# A Minibinder on the Surface of a DUF433 Protein

The surface our binder covers is built from helices, loops and a little strand. It is rich in arginine and histidine, with a few hydrophobic side chains among them, and it belongs to a bacterial DUF433 domain-containing protein.

Here is the target: MSAVTYAHIEPDEQGRPIVSGTRFKVRLIAQDHVAHGRDAEEIRRHHPGLTLGQIHSALAYYYDHKDEMDRDLEERHRRVDRLRAESASEESPGRRRLRERGLIP

And here is the starting design, a helical minibinder of 83 residues: DKKKGIKKLIKVLDKIAEELTNSENSSYKLQKISELIDELEDLENGKKANIEEIKEIGQEIIKMLKNKPQYGKFIEAFEDFLN

This is the structural model for those sequences.
């Protein structure tokens, strides 16, 4: 991180990249881009407090640190998948009956 | 057994954040949830964490979620953690 600086991006106290002057994480911008295929204009529409300059800098940061950031996003997704699997095993009898009758997904 | 409770909270917060990334007009909620997750992860890992900020952000997230019955059990558990 010390070799390259990015307009609009700075590390927080723990070294995590944030949008300068805010607490908005670059990881959230990366997640929109990676998980949903959103380009900068789509990301700005979903996060109207950000400028295109901030978003493009965050995407540049993401691609320069892609391997590390992809691992972080995958770990987060894995935690969510594990939680979903646990929740599925605890489905209530009422919800199960509705699903069996095709009334819910 | 605070580490076990913190891990569970982080997992639920991650799930809420992932669901909100599919929703319009969730930018502020996502920002606050991300901030809380970072502080809880720091606390879990023995790093410097701002306990007062955890409480402040946590109460704000609880307020944002209180009208959504699917989060009722999480809100109760989180309030117990903050107490």

Every structure and every effect on binding here is computed, not measured. We compare each variant with the parent, meaning the best design so far.

## The faces of helices 1 and 2

The starting design has no reliable placement on the target, so we cannot say what its residues touch. Take Ser27Lys, in binder helix 2. The prediction is a looser binder than the parent. This variant has no settled position either, so contacts offer no explanation.

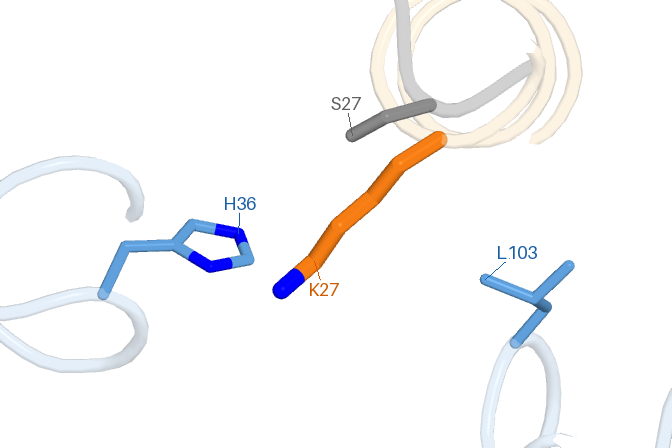
Ser27Lys, with the old binder laid onto the new pose, shows the old side chain in gray, the new in orange, and target His36 and Leu103 in blue. In every panel, a dashed line is a polar contact in that particular model; the description keeps to bonds found in a majority of the models.

Glu18Asn replaces an acid in helix 1 with a shorter, neutral amide. It is predicted to lower affinity. Losing negative charge may hurt against so many arginines, but the placement remains uncertain.

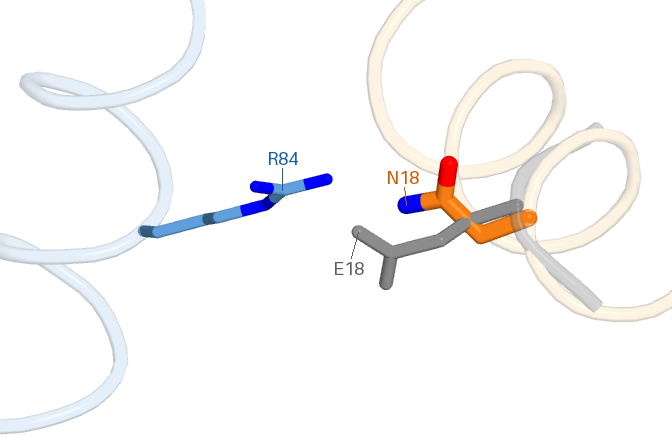
Glu18Asn is shown with target Arg84, the old binder laid onto the new pose.

Lys15Ile puts a branched hydrophobic residue on the same helix. We expect it to leave the binder less able to bind, again with no dependable structure to tell us why.

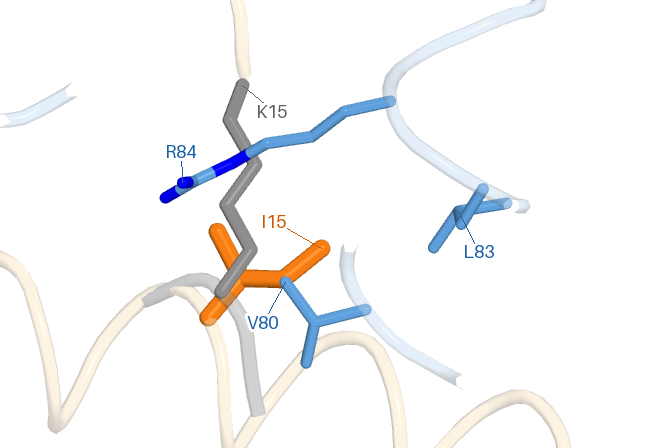
Lys15Ile is shown with target Val80, Leu83 and Arg84.

Ser34Gln lengthens a polar side chain in helix 2. Modelled binding is looser than the parent's, and the complex is still too uncertain to interpret.

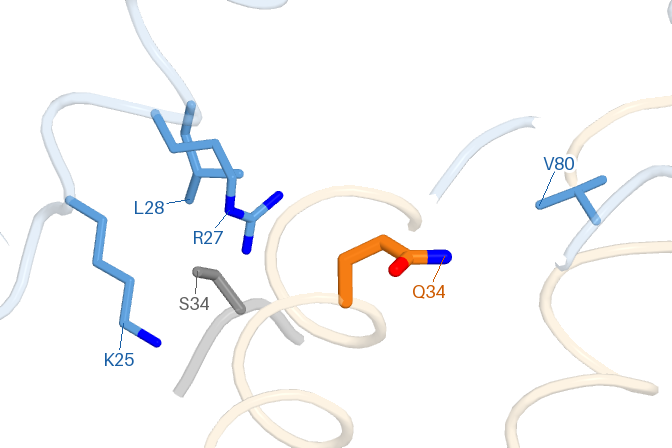
Ser34Gln is shown with target Lys25, Arg27, Leu28 and Val80.

## Helix 1 against the target's helices

Lys11Leu exchanges a positive side chain, whose contacts are unknown, for a hydrophobic one. It is predicted to enhance affinity greatly, and it becomes the parent. The binder now takes a well-defined position, with its Leu11 against target Arg79. Plausibly, lysine is repelled by that arginine, whereas leucine can lie along its hydrocarbon stem.

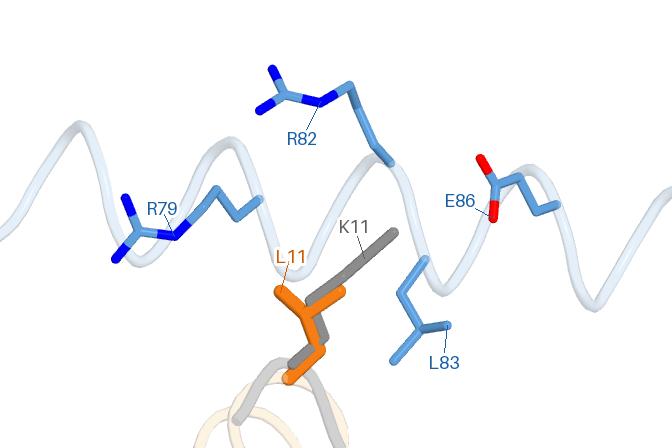
Lys11Leu is shown with target Arg79, Arg82, Leu83 and Glu86.

Leu11Phe turns that leucine on target Arg79 into an aromatic residue. The binder is expected to be far less able to bind. The ring leaves Arg79 for target Val80, Leu83 and Arg84. Although new salt bridges form from helix 2, binder Asp14 loses its bridge to target Arg76, and binder Glu18 its hydrogen bond to target His77. The ring seems too bulky to let its neighbours keep their partners.

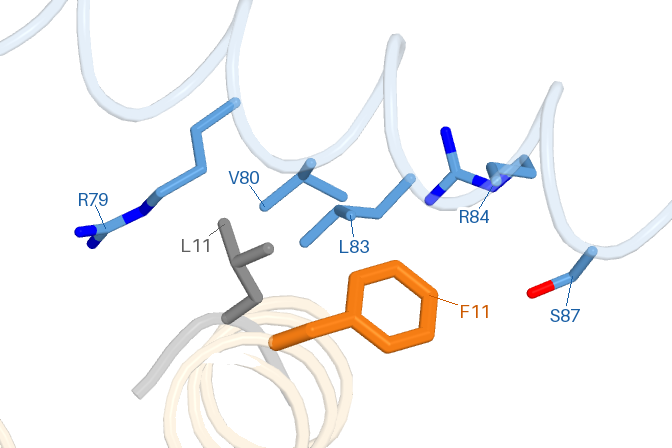
Leu11Phe is shown with target Arg79, Val80, Leu83, Arg84 and Ser87.

Thr21Ser removes a methyl group from a residue that rests on target His36, hydrogen-bonds to it, and makes a backbone hydrogen bond with target Arg38. The prediction is a tighter binder, so we carry the change forward. Serine keeps all those contacts, and binder Leu11 now also reaches target Leu83. Perhaps the smaller residue lets the helix settle while the hydroxyl keeps its job.

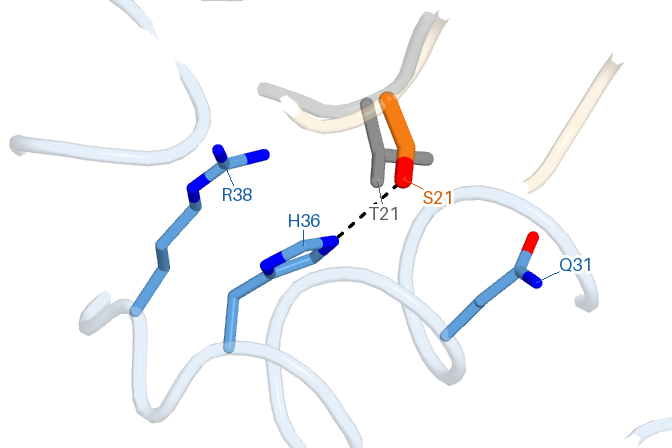
Thr21Ser is shown with target Gln31, His36 and Arg38.

Asp14Tyr replaces the acid that pairs with target Arg76. Computed affinity falls sharply. The tyrosine lies against target Val80, while binder Lys15 loses target Val80 and Leu83, and binder Leu11 loses target Arg79. The likely cost is a missing salt bridge plus crowding, which new polar contacts from helix 2 do not repay.

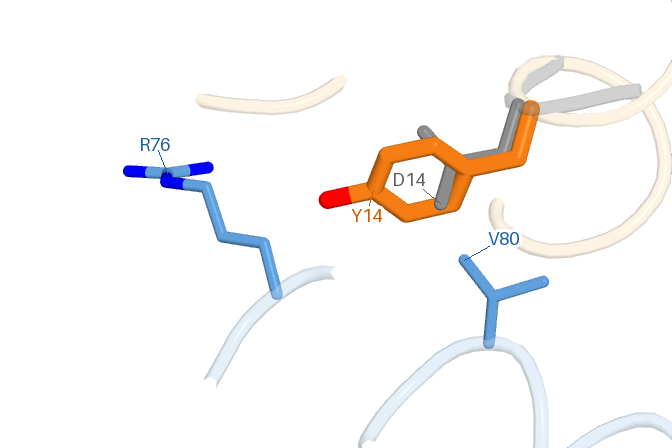
Asp14Tyr is shown with target Arg76 and Val80, the old binder laid onto the new pose.

Leu11Val shortens the side chain touching target Arg79 and Leu83. This variant is predicted to be better able to bind, and it becomes the parent, retaining Ser21. Valine keeps both contacts and adds target Val80. Set beside lysine, leucine and phenylalanine, it suggests that this spot suits a compact hydrophobic residue.

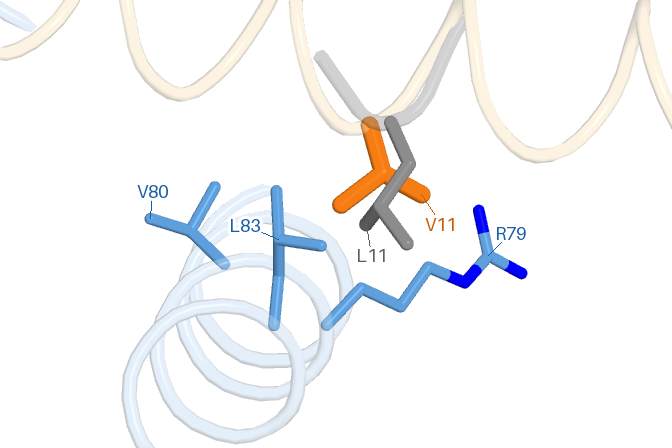
Leu11Val is shown with target Arg79, Val80 and Leu83.

Glu18Asp shortens an acid that, on the target, hydrogen-bonds to His77, leans on Val80 and forms a salt bridge with Arg84. Binding is modelled as far looser than the parent's. Aspartate keeps the bridge but gives up the other contacts, so charge alone appears insufficient without glutamate's reach.

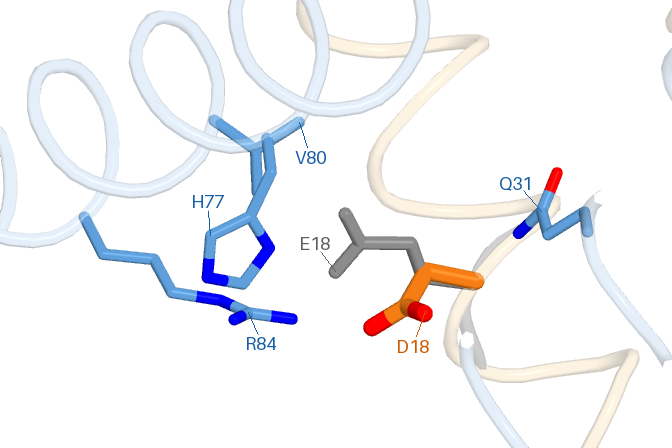
Glu18Asp is shown with target Gln31, His77, Val80 and Arg84.

## Beside the target's histidines

Ser27Arg places a long, positive side chain where serine nestles against target His47 and hydrogen-bonds to it. The change is predicted to lower affinity severely. The binder no longer has a reliable placement. Since lysine also fares poorly here, the position probably tolerates neither residue's combination of length and positive charge.

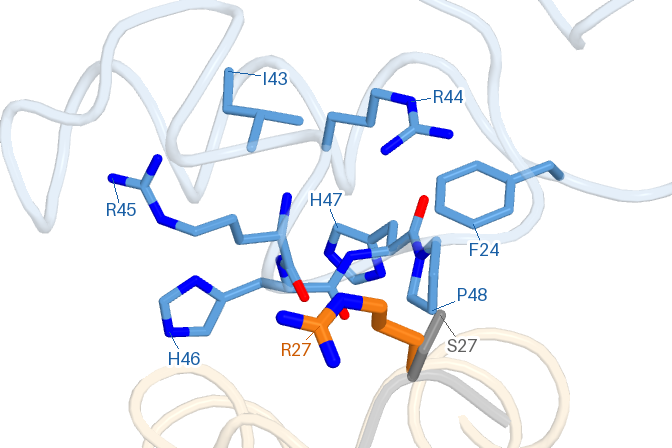
Ser27Arg, laid onto the parent's pose, is shown with target Phe24, Ile43, Arg44, Arg45, His46, His47 and Pro48.

Glu18Lys reverses the charge of the residue engaging target His77, Val80 and Arg84. We expect a binder much less able to bind. Lysine only grazes His77, and binder Val11 loses target Arg79 and Val80. Repulsion from target Arg84 is a reasonable inference. Asparagine, aspartate and lysine each lack glutamate's pairing of length with negative charge.

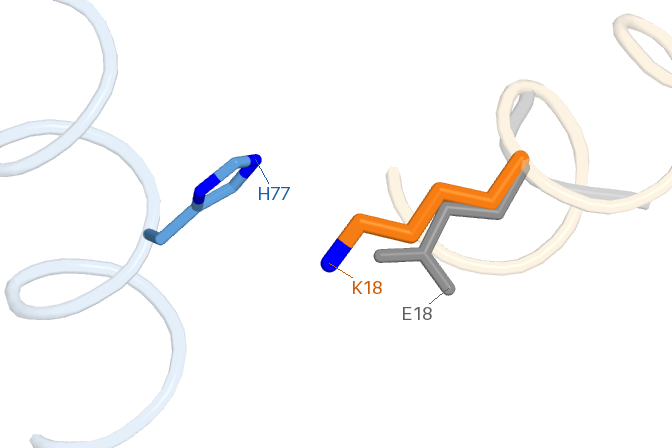
Glu18Lys is shown with target His77, the old binder laid onto the new pose.

## Helix 2 and the loop leading into it

Asp42Gln neutralises a helix 2 residue that touches target Gln14 and forms a salt bridge with target Arg16. The prediction is looser binding than the parent's. Glutamine still touches Gln14 but cannot make the bridge. Binder Glu41 picks up target Arg16, apparently without making up the loss.

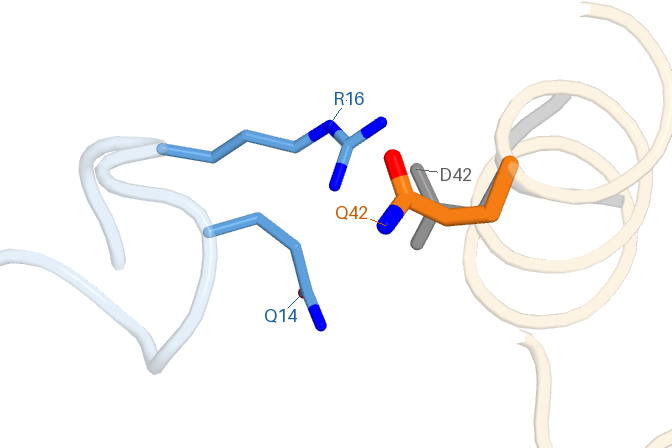
Asp42Gln is shown with target Gln14 and Arg16.

Glu24Lys reverses a charge in the binder's loop, where glutamate has no persistent target contact. It is predicted to roughly preserve affinity, and the parent stays. Lysine finds no lasting partner either, which may be why charge matters little here.

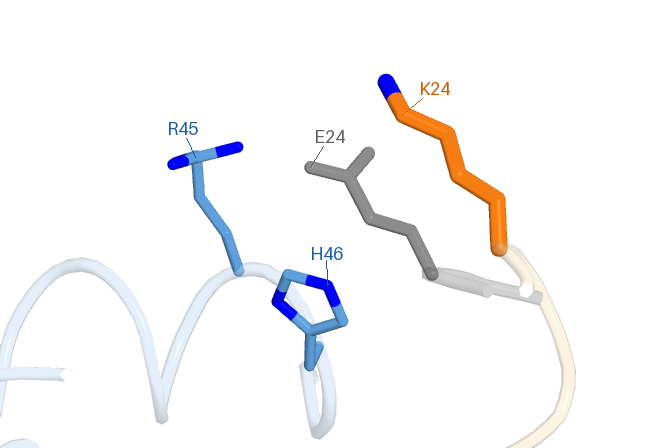
Glu24Lys is shown with target Arg45 and His46.

Glu24Asp keeps the charge of that same unengaged residue and shortens it. The binder is expected to be far less able to bind. Aspartate has no steady partner, though binder Leu30 loses touch with target Leu28. The contacts do not explain so large an effect; an altered loop shape is one possibility.

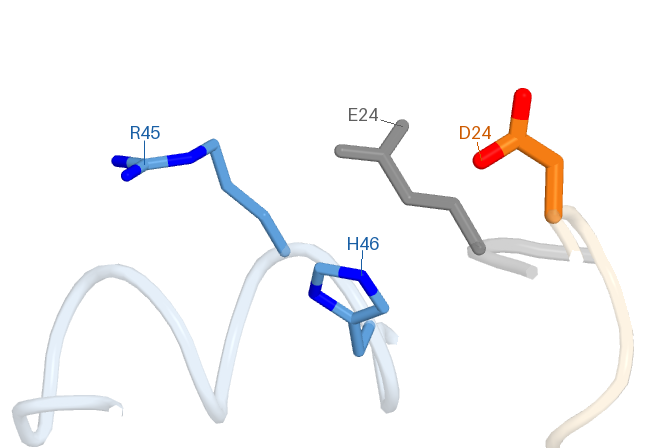
Glu24Asp is shown with target Arg45 and His46.

Ile37Tyr enlarges a helix 2 residue that only brushes target Arg27 and Arg76. Modelled binding is far looser than the parent's. Tyrosine makes only glancing contact with target Arg76, Arg79 and Val80, and the whole binder shifts, pulling its Val11 off Arg79 and Val80. There is probably no room for the ring in the parent's arrangement.

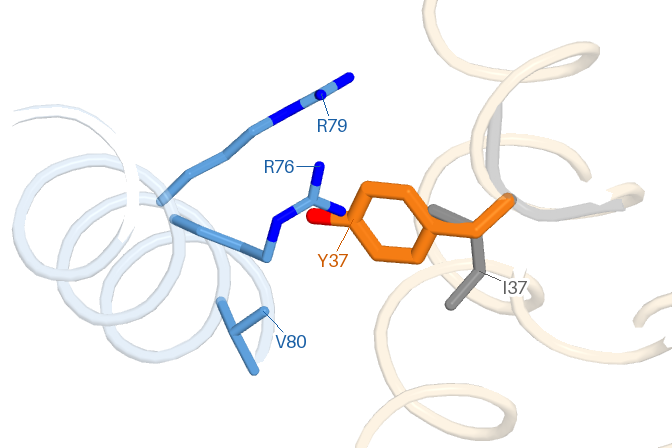
Ile37Tyr is shown with target Arg76, Arg79 and Val80, the old binder laid onto the new pose.

## The whole interface

The best design overall is Lys11Val + Thr21Ser. It has a confidently modelled interface and is predicted to bind far better than the start.

Its sequence is: DKKKGIKKLIVVLDKIAEELSNSENSSYKLQKISELIDELEDLENGKKANIEEIKEIGQEIIKMLKNKPQYGKFIEAFEDFLN

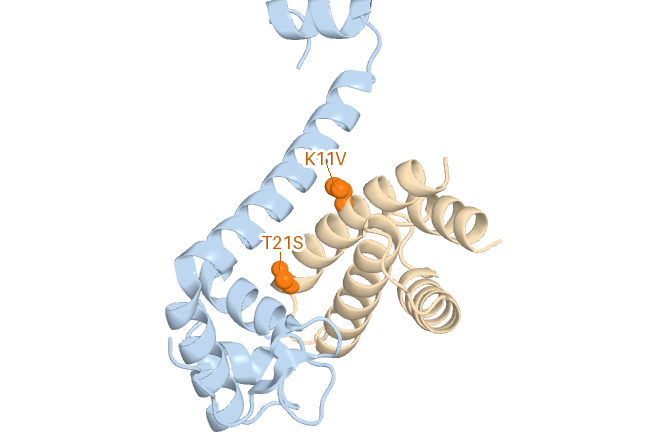
The final complex shows the target in pale blue and the binder in pale orange, with the side chains from Lys11Val + Thr21Ser as orange spheres.

So what does this target want? On binder helix 1, the predictions favor a compact hydrophobic residue at position 11, with valine the best of those tried against target Arg79, Val80 and Leu83. They favor aspartate at 14 for target Arg76, glutamate at 18 to span target His77 and Arg84, and serine at 21 beside target His36.

On binder helix 2, they favor a small hydrogen-bonding residue at 27 for target His47 and an acid at 42 for target Arg16. Binder Glu35, Asp38 and Glu41 also form modelled salt bridges with this basic surface, though no variant tests them.

The predictions argue against positive charge at binder positions 11, 18 and 27, and against aromatic bulk at 11, 14 and 37. They also disfavor shortening glutamate to aspartate at 18 or 24, however conservative that change looks.